A binder at this site had to cover exposed hydrophobic side chains while accommodating the charged and polar groups beside them, many of them on loops. The target was ribosomal-protein-S5-alanine N-acetyltransferase from Bacillota, and the binder was a 117-residue nanobody. All structures and binding effects here were computed, not measured.

Target sequence: MKRIRLRRARAKDWQAIKPIRNSAFVLAYNCMQELNDKQLEEMVSQDAQSANVWYIERLIDGSLIGAIYAGEDSLRFGVNSCEISYYLGEAYSHQGYMSEALEEVIRQLFERYDCISARAFKDNEVSCRLLERLGFQLEGILTQAIRGYGNKVHDDCLYVLKK

Starting nanobody: QLQLVESGGGLVQAGGSLRLSCTASGSTDEMGWFRQGPGKEREFVASIGWEDGRTYYVDSVKGRFTISRDNAKNTLYLQMNSLKSEDTAVYYCAAVSEDRSDTKLHWGKGTRVTVSS

Structure prediction before any mutation:
């Protein structure tokens, strides 16, 4: 990573993350709803307690631009695996920032896990291509899997990366 | 070690223009301008990406300042138009190294801009 820094969340980050996390761009491509200020404060406080959450900063100006989460993989049982999810502010998209961040997070996760999964809406073509460029393999597509922002129904792509 | 040298600062009347330059001693990725006014902390002004040339500006300079770069010359520019007295500061060039093992922000020594009324 040369253009970004990954760090833990800090309690005051909720103010900076709000315009990204609640943006139509982020809501449209994730299974998310808007959060009020109290909910954002609680989210960031919880994120700050986790070694499985990375906040993404631009090195050049210190801007907070997105986040990566690693959590339980609910589709794998008795396997040393995790599932990642992530979002990036629209102003910072299409510049390879998330690719740089995920390369480092994946490197760290493989110190602890044998298998990493990710899910992305089928119509989120940018995220699907990003995962494929990182070496994730498409395992399947769940048709009409999620009702998301704006009452849109999405097919959900299931991706996996092995050590 | 990556070195950055700014030039182009000086005294200018309000409403005037200046163009700052910053030459890097080696290959850089993202580059940017910061400024520090008297008794103030250093603040971000503008940045520009290497490959796509995407720019970011602090709100107070949008529409007045234009950042650009010449990758062949390893040189960063800041065109400052419609200058105001609050733009008076030492302007610093900053860069991310192209070397993936170099994870810190590199700084120039600065060039002084004074905007008189």
């Amino acid at each position: 990573m040369k253009r970004i820094r990954l760090r833990r969340a800090r309690a005051k980050d909720w103010q900076a993350i709000k315009p990204i996390r609640n943006s139509a761009f982020v809501l449209a491509y994730n299974c998310m709803q808007e959060l009020n200020d109290k909910q954002l404060e609680e989210m960031v406080s919880q994120d700050a307690q986790s070694a499985n959450v990375w906040y993404i900063e631009r090195l050049i100006d210190g801007s907070l631009i997105g986040a990566i989460y690693a959590g339980e993989d609910s589709l794998r049982f008795g396997v040393n695996s995790c599932e990642i999810s992530y979002y990036l502010g629209e102003a910072y998209s299409h510049q390879g920032y998330m690719s740089e961040a995920l390369e480092e997070v994946i490197r760290q996760l493989f110190e602890r896990y044998d298998c990493i999964s990710a899910r992305a809406f089928k119509d989120n073509e940018v995220s699907c291509r990003l995962l494929e460029r990182l070496g994730f393999q498409l395992e399947g597509i769940l048709t009409q899997a999620i009702r998301g922002y704006g009452n849109k129904v999405h097919d959900d792509c299931l991706y996996v990366l092995k050590k | 070690q990556l070195q950055l040298v700014e030039s182009g600062g000086g005294l200018v009347q309000a409403g005037g223009s200046l163009r700052l330059s910053c030459t890097a001693s080696g290959s850089t990725d993202e580059m940017g301008w910061f400024r520090q006014g008297p008794g103030k902390e250093r603040e971000f002004v503008a940045s520009i990406g290497w490959e796509d040339g995407r720019t970011y500006y602090v709100d107070s300079v949008k529409g007045r300042f234009t950042i650009s770069r010449d990758n062949a010359k390893n040189t960063l520019y800041l065109q400052m138009n419609s200058l105001k007295s609050e733009d008076t500061a030492v302007y610093y060039c900053a860069a991310v190294s192209e070397d993936r093992s170099d994870t810190k922000l590199h700084w120039g020594k600065g060039t002084r801009v004074t905007v008189s009324s």

Residues were numbered sequentially along each chain, without an antibody numbering scheme. In the starting model, binder D29 and E30 formed salt bridges with target K2 and R3, respectively. Binder F34, S47, V96 and L105 gathered around target L59 and I60, while binder R54 and Y56 met the target stretch from A91 to Q95.

The first design replaced R with G at position 54 and V with I at position 96. The model said the pair strengthened the interface. Binder R54 had hydrogen-bonded to the backbone of target A91 and S93 and rested against Q95. Glycine instead bonded to Q95 through its own backbone, and binder Y56 lost its bond to that residue. At position 96, valine had touched target K2 and L59, whereas isoleucine lay against L59 and I60, plausibly a better hydrophobic match. Neither replacement could be credited alone, and both entered the working design.

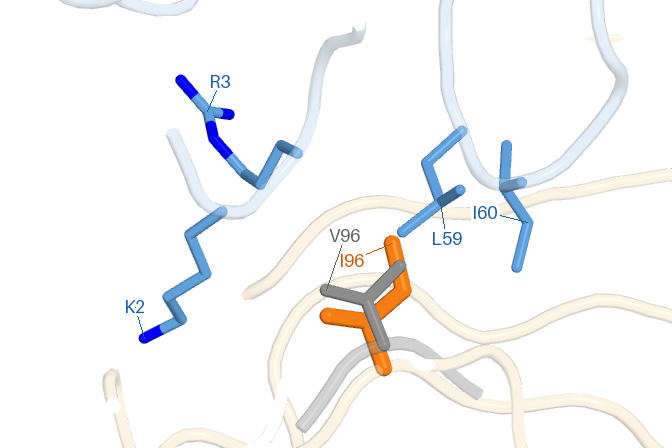
V to I at position 96 near target K2, R3, L59 and I60, with the old side chain gray, the new one orange and target residues blue. Here and below, any dashes link polar atoms that lie close in one sampled model; the text follows the consensus of the predictions, so the two can differ.

Next came I back to V at position 96, with E to R at position 98. Probably, these left the nanobody binding less tightly. Valine again touched target K2 in place of I60, and neither residue at position 98 made a lasting contact. This suggested that the extra carbon of isoleucine was useful, although the charge reversal could also have mattered. The working design stayed as it was.

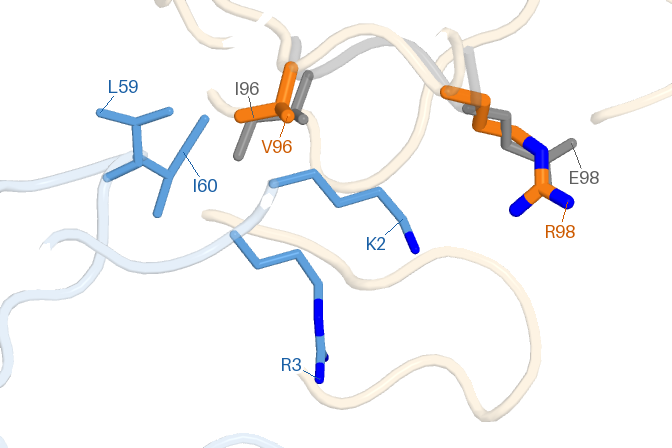
I to V at position 96 and E to R at position 98, with target K2, R3, L59 and I60.

E to Q at position 30 and M to V at position 31, when placed in the working design, shifted predicted binding sharply for the worse. Binder E30 had paired with target R3 and hydrogen-bonded to Y97, while binder M31 only grazed target I60. The variant had no reliable bound arrangement and was dropped. Loss of the negative charge was a likely cause, though a change to the nanobody's own packing at position 31 was also possible.

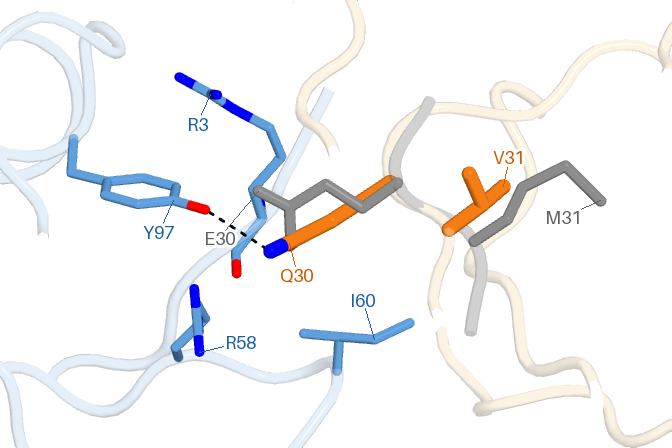
E to Q at position 30 and M to V at position 31, with target R3, R58, I60 and Y97.

Following A to I at position 94, the modelled complex was less stable. Isoleucine pressed against target I60, which alanine had hardly reached, and binder T103 gained contact with target L59. However, binder E30 lost its salt bridge to target R3 and its packing against Y97, and binder D29 also lost touch with R3. The added bulk apparently cost more than it gained, so alanine stayed.

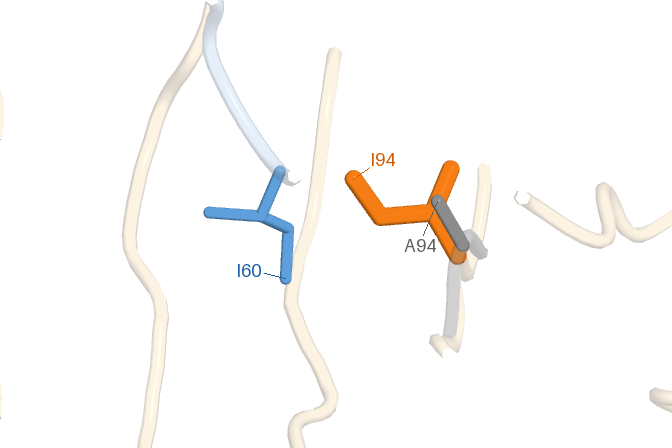
A to I at position 94, beside target I60.

The model said D to I at position 29 greatly weakened the interface. Aspartate had lain against target K2 and R3, forming a salt bridge with K2, and with isoleucine the nanobody could not be placed with confidence. A branched hydrocarbon seemed poorly suited to this positively charged spot, and D29 was kept.

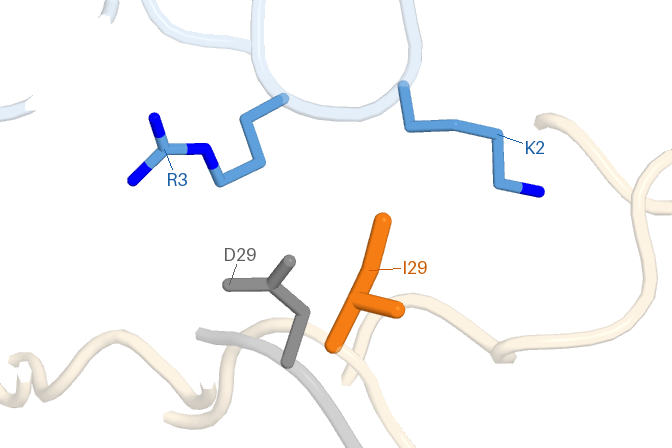
D to I at position 29, beside target K2 and R3.

Another design replaced G with K at position 54 and I with K at position 96. Probably, this left the nanobody binding far less tightly. No dependable complex emerged to show what became of the backbone bond to target Q95 or the packing against L59 and I60. A charge on that hydrophobic pair, close to target K2, would be expected to be costly, but either lysine could have been responsible. Both were discarded.

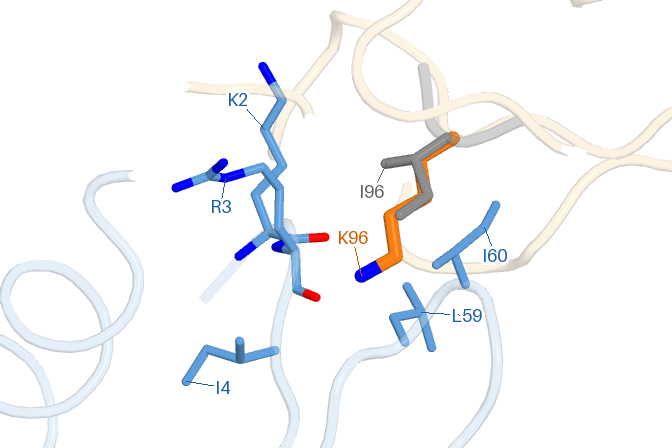
I to K at position 96, overlaid on the earlier design's pose, with target K2, R3, I4, L59 and I60.

I to M at position 96, placed alone in the working design, caused a large unfavorable shift in predicted binding. Isoleucine had covered target L59 and I60, whereas the methionine variant found no convincing placement. Hydrophobicity alone therefore seemed insufficient, and a compact, branched shape might matter. Isoleucine remained.

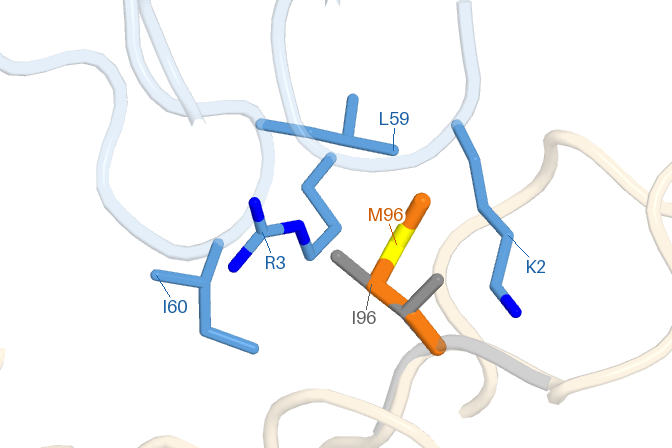
I to M at position 96, overlaid on the earlier design's pose, with target K2, R3, L59 and I60.

Following D to Y at position 52, the computed complex was more stable. Aspartate had made no persistent contact, but tyrosine lay against target Q95 and G96. Glycine leaves the backbone accessible, and a flat ring presumably suited that surface. This single replacement joined the working design.

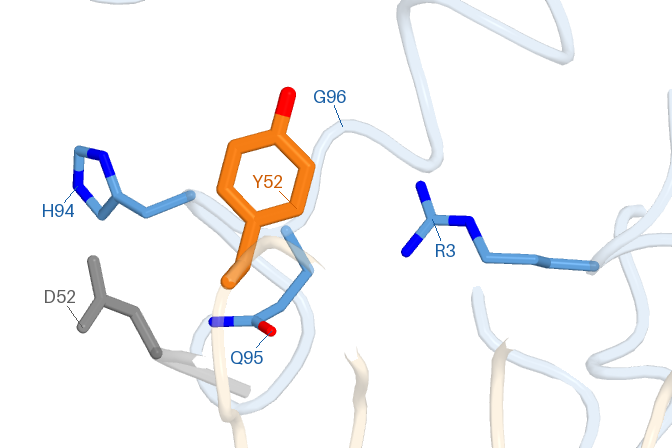
D to Y at position 52, with target R3, H94, Q95 and G96.

The model said E to Y at position 30, together with Y to V at position 52, severely weakened the interface. The pair removed both the carboxylate that engaged target R3 and Y97 and the ring over target Q95 and G96. The bound arrangement became uncertain, the two losses could not be separated, and neither replacement was retained.

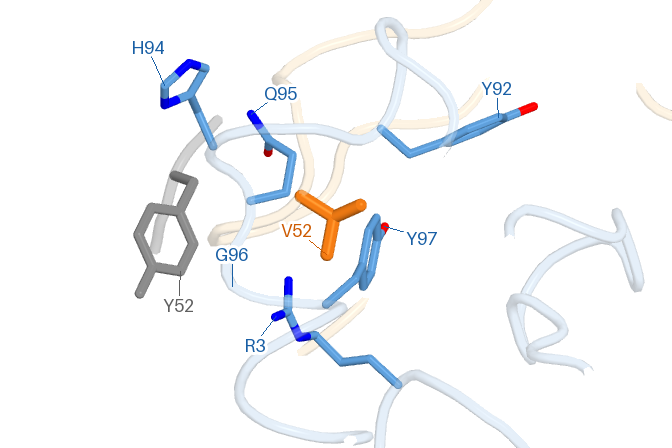
Y to V at position 52, overlaid on the earlier design's pose, with target R3, Y92, H94, Q95, G96 and Y97.

D to G at position 29 with Y to H at position 52 was predicted to leave the nanobody binding much less tightly. Glycine removed the side chain facing target K2 and R3, and histidine offered target Q95 and G96 a smaller, more polar ring. Without a trustworthy complex, either explanation remained an inference. The design was set aside.

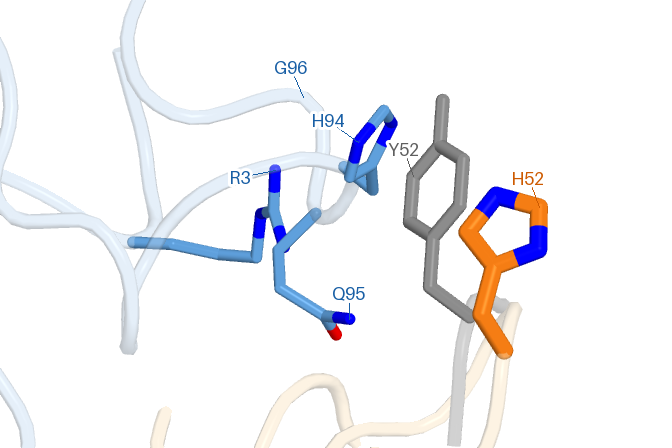
Y to H at position 52, overlaid on the earlier design's pose, with target R3, H94, Q95 and G96.

G to H at position 54, when placed in the working design, shifted predicted binding unfavorably. Histidine rested against target Q95 but lacked glycine's backbone bond to it. Binder Y56 regained its bond to Q95 and binder E30 touched target I60, yet binder Y52 lost target Q95 and G96, and binder D29 no longer packed against target K2. A side chain here appeared to compete with Y52 for the same loop, so glycine stayed.

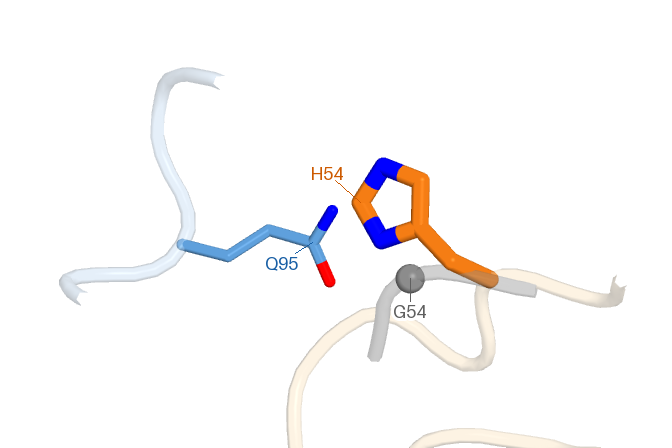
G to H at position 54, beside target Q95.

Following A to L at position 94 and R to D at position 100, the modelled complex was about equally stable. Leucine reached target I60 more fully, and aspartate removed a positive charge near target K2 while scarcely touching it. Binder I96 and L105 gained contacts with target R3 and L59, respectively, but binder D29 lost its packing and salt bridge with K2. Gains and losses seemed to cancel, and the working design was unchanged.

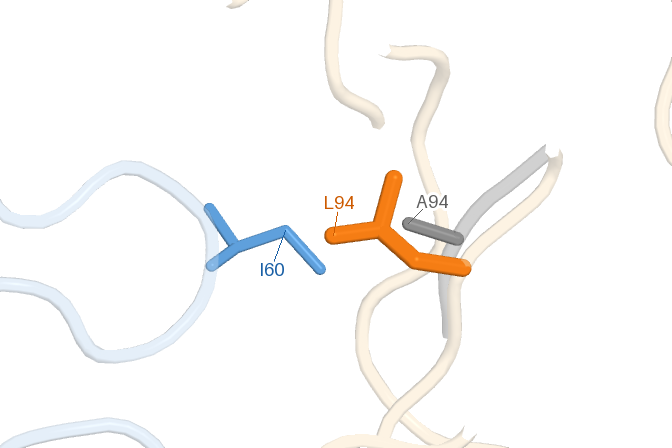
A to L at position 94, beside target I60.

The model said M to F at position 31 with Y to W at position 56 weakened the interface. Phenylalanine, like methionine, only brushed target I60. Tryptophan kept tyrosine's contacts with target R58 and Y92 and its bond to the A91 backbone, and added Q95 and Y97. Meanwhile, binder D29 lost its hold on target K2, which the broader ring contact may not have repaid. Neither replacement went forward.

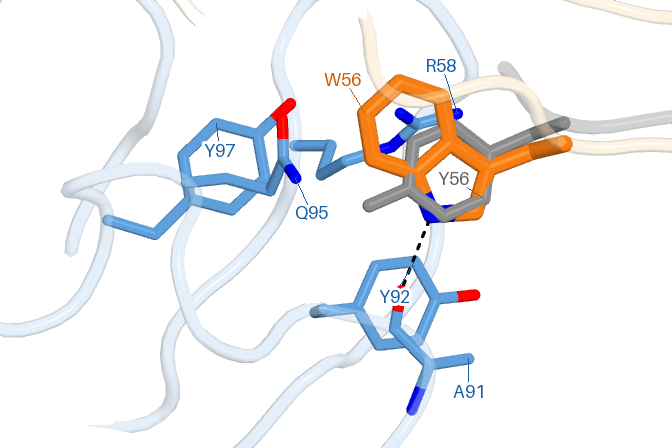
Y to W at position 56, with target R58, A91, Y92, Q95 and Y97.

Y to H at position 52 was then combined with Y to W at position 56. By prediction, this left the nanobody binding less tightly. Tryptophan made the same expanded contacts, but histidine did not maintain tyrosine's contact with target Q95 and G96. That loss was a plausible cause, although tryptophan had not been tested alone. Both tyrosines stayed.

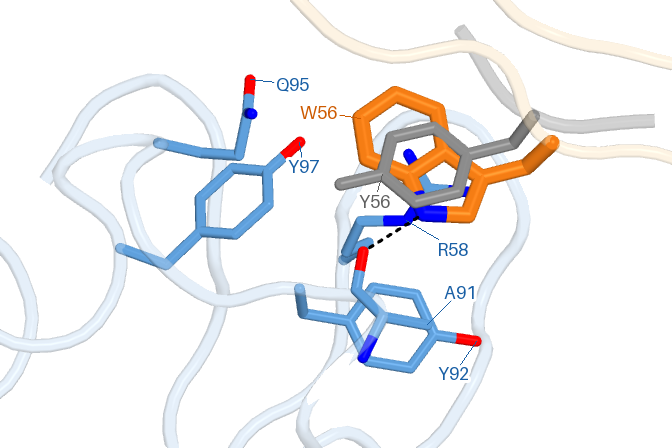
Y to W at position 56, among target R58, A91, Y92, Q95 and Y97.

Y to M at position 56, placed in the working design, shifted computed binding strongly for the worse. Methionine touched target A91 and Y92 but lost the contact with R58 and the hydrogen bond to the A91 backbone. Binder G54 also lost its bond to target Q95. The position seemed to need a ring with a hydrogen-bond donor, and methionine was rejected.

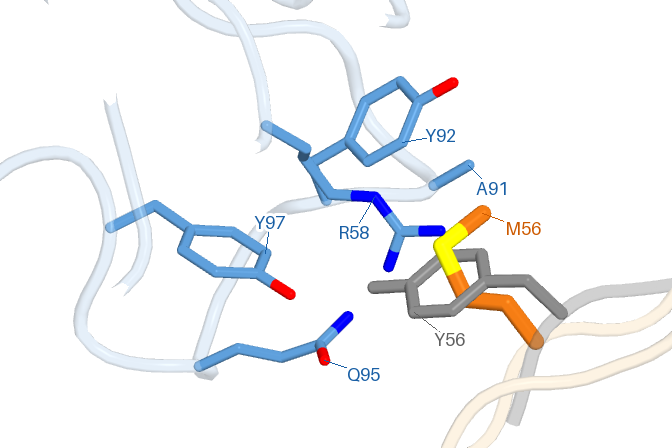
Y to M at position 56, with target R58, A91, Y92, Q95 and Y97.

The best design overall carried D to Y at position 52, R to G at position 54 and V to I at position 96. Its predicted binding was far better than that of the starting nanobody, with moderate confidence in the modelled interface.

Final nanobody: QLQLVESGGGLVQAGGSLRLSCTASGSTDEMGWFRQGPGKEREFVASIGWEYGGTYYVDSVKGRFTISRDNAKNTLYLQMNSLKSEDTAVYYCAAISEDRSDTKLHWGKGTRVTVSS

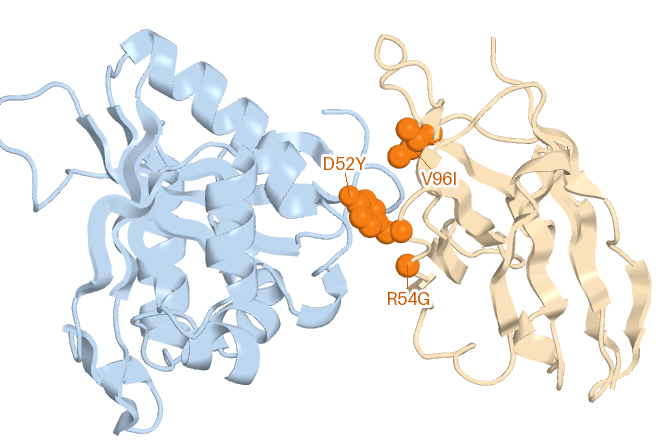
The final complex, with the target pale blue, the binder pale orange and side chains that differ from the start as orange spheres.

The predictions favored acidic residues at binder positions 29 and 30, facing target K2, R3 and Y97, although one design lost the K2 salt bridge without a net penalty. Over target L59 and I60 they favored a branched hydrophobic residue, isoleucine, at position 96, supported by binder L105 and S47. They also favored tyrosine at position 52 against target Q95 and G96, glycine at position 54 to leave it room, and tyrosine at position 56 to meet target R58 and Y92 and bond to the A91 backbone.

The replacements to avoid, by these predictions, were methionine at position 56 or 96, isoleucine at position 29 and histidine at position 54. Designs that removed E30, shrank Y52 or added lysines at positions 54 and 96 also fared worse, always as paired replacements. Extra bulk at position 56 or 94 added contacts, but each time others were lost and predicted binding did not improve.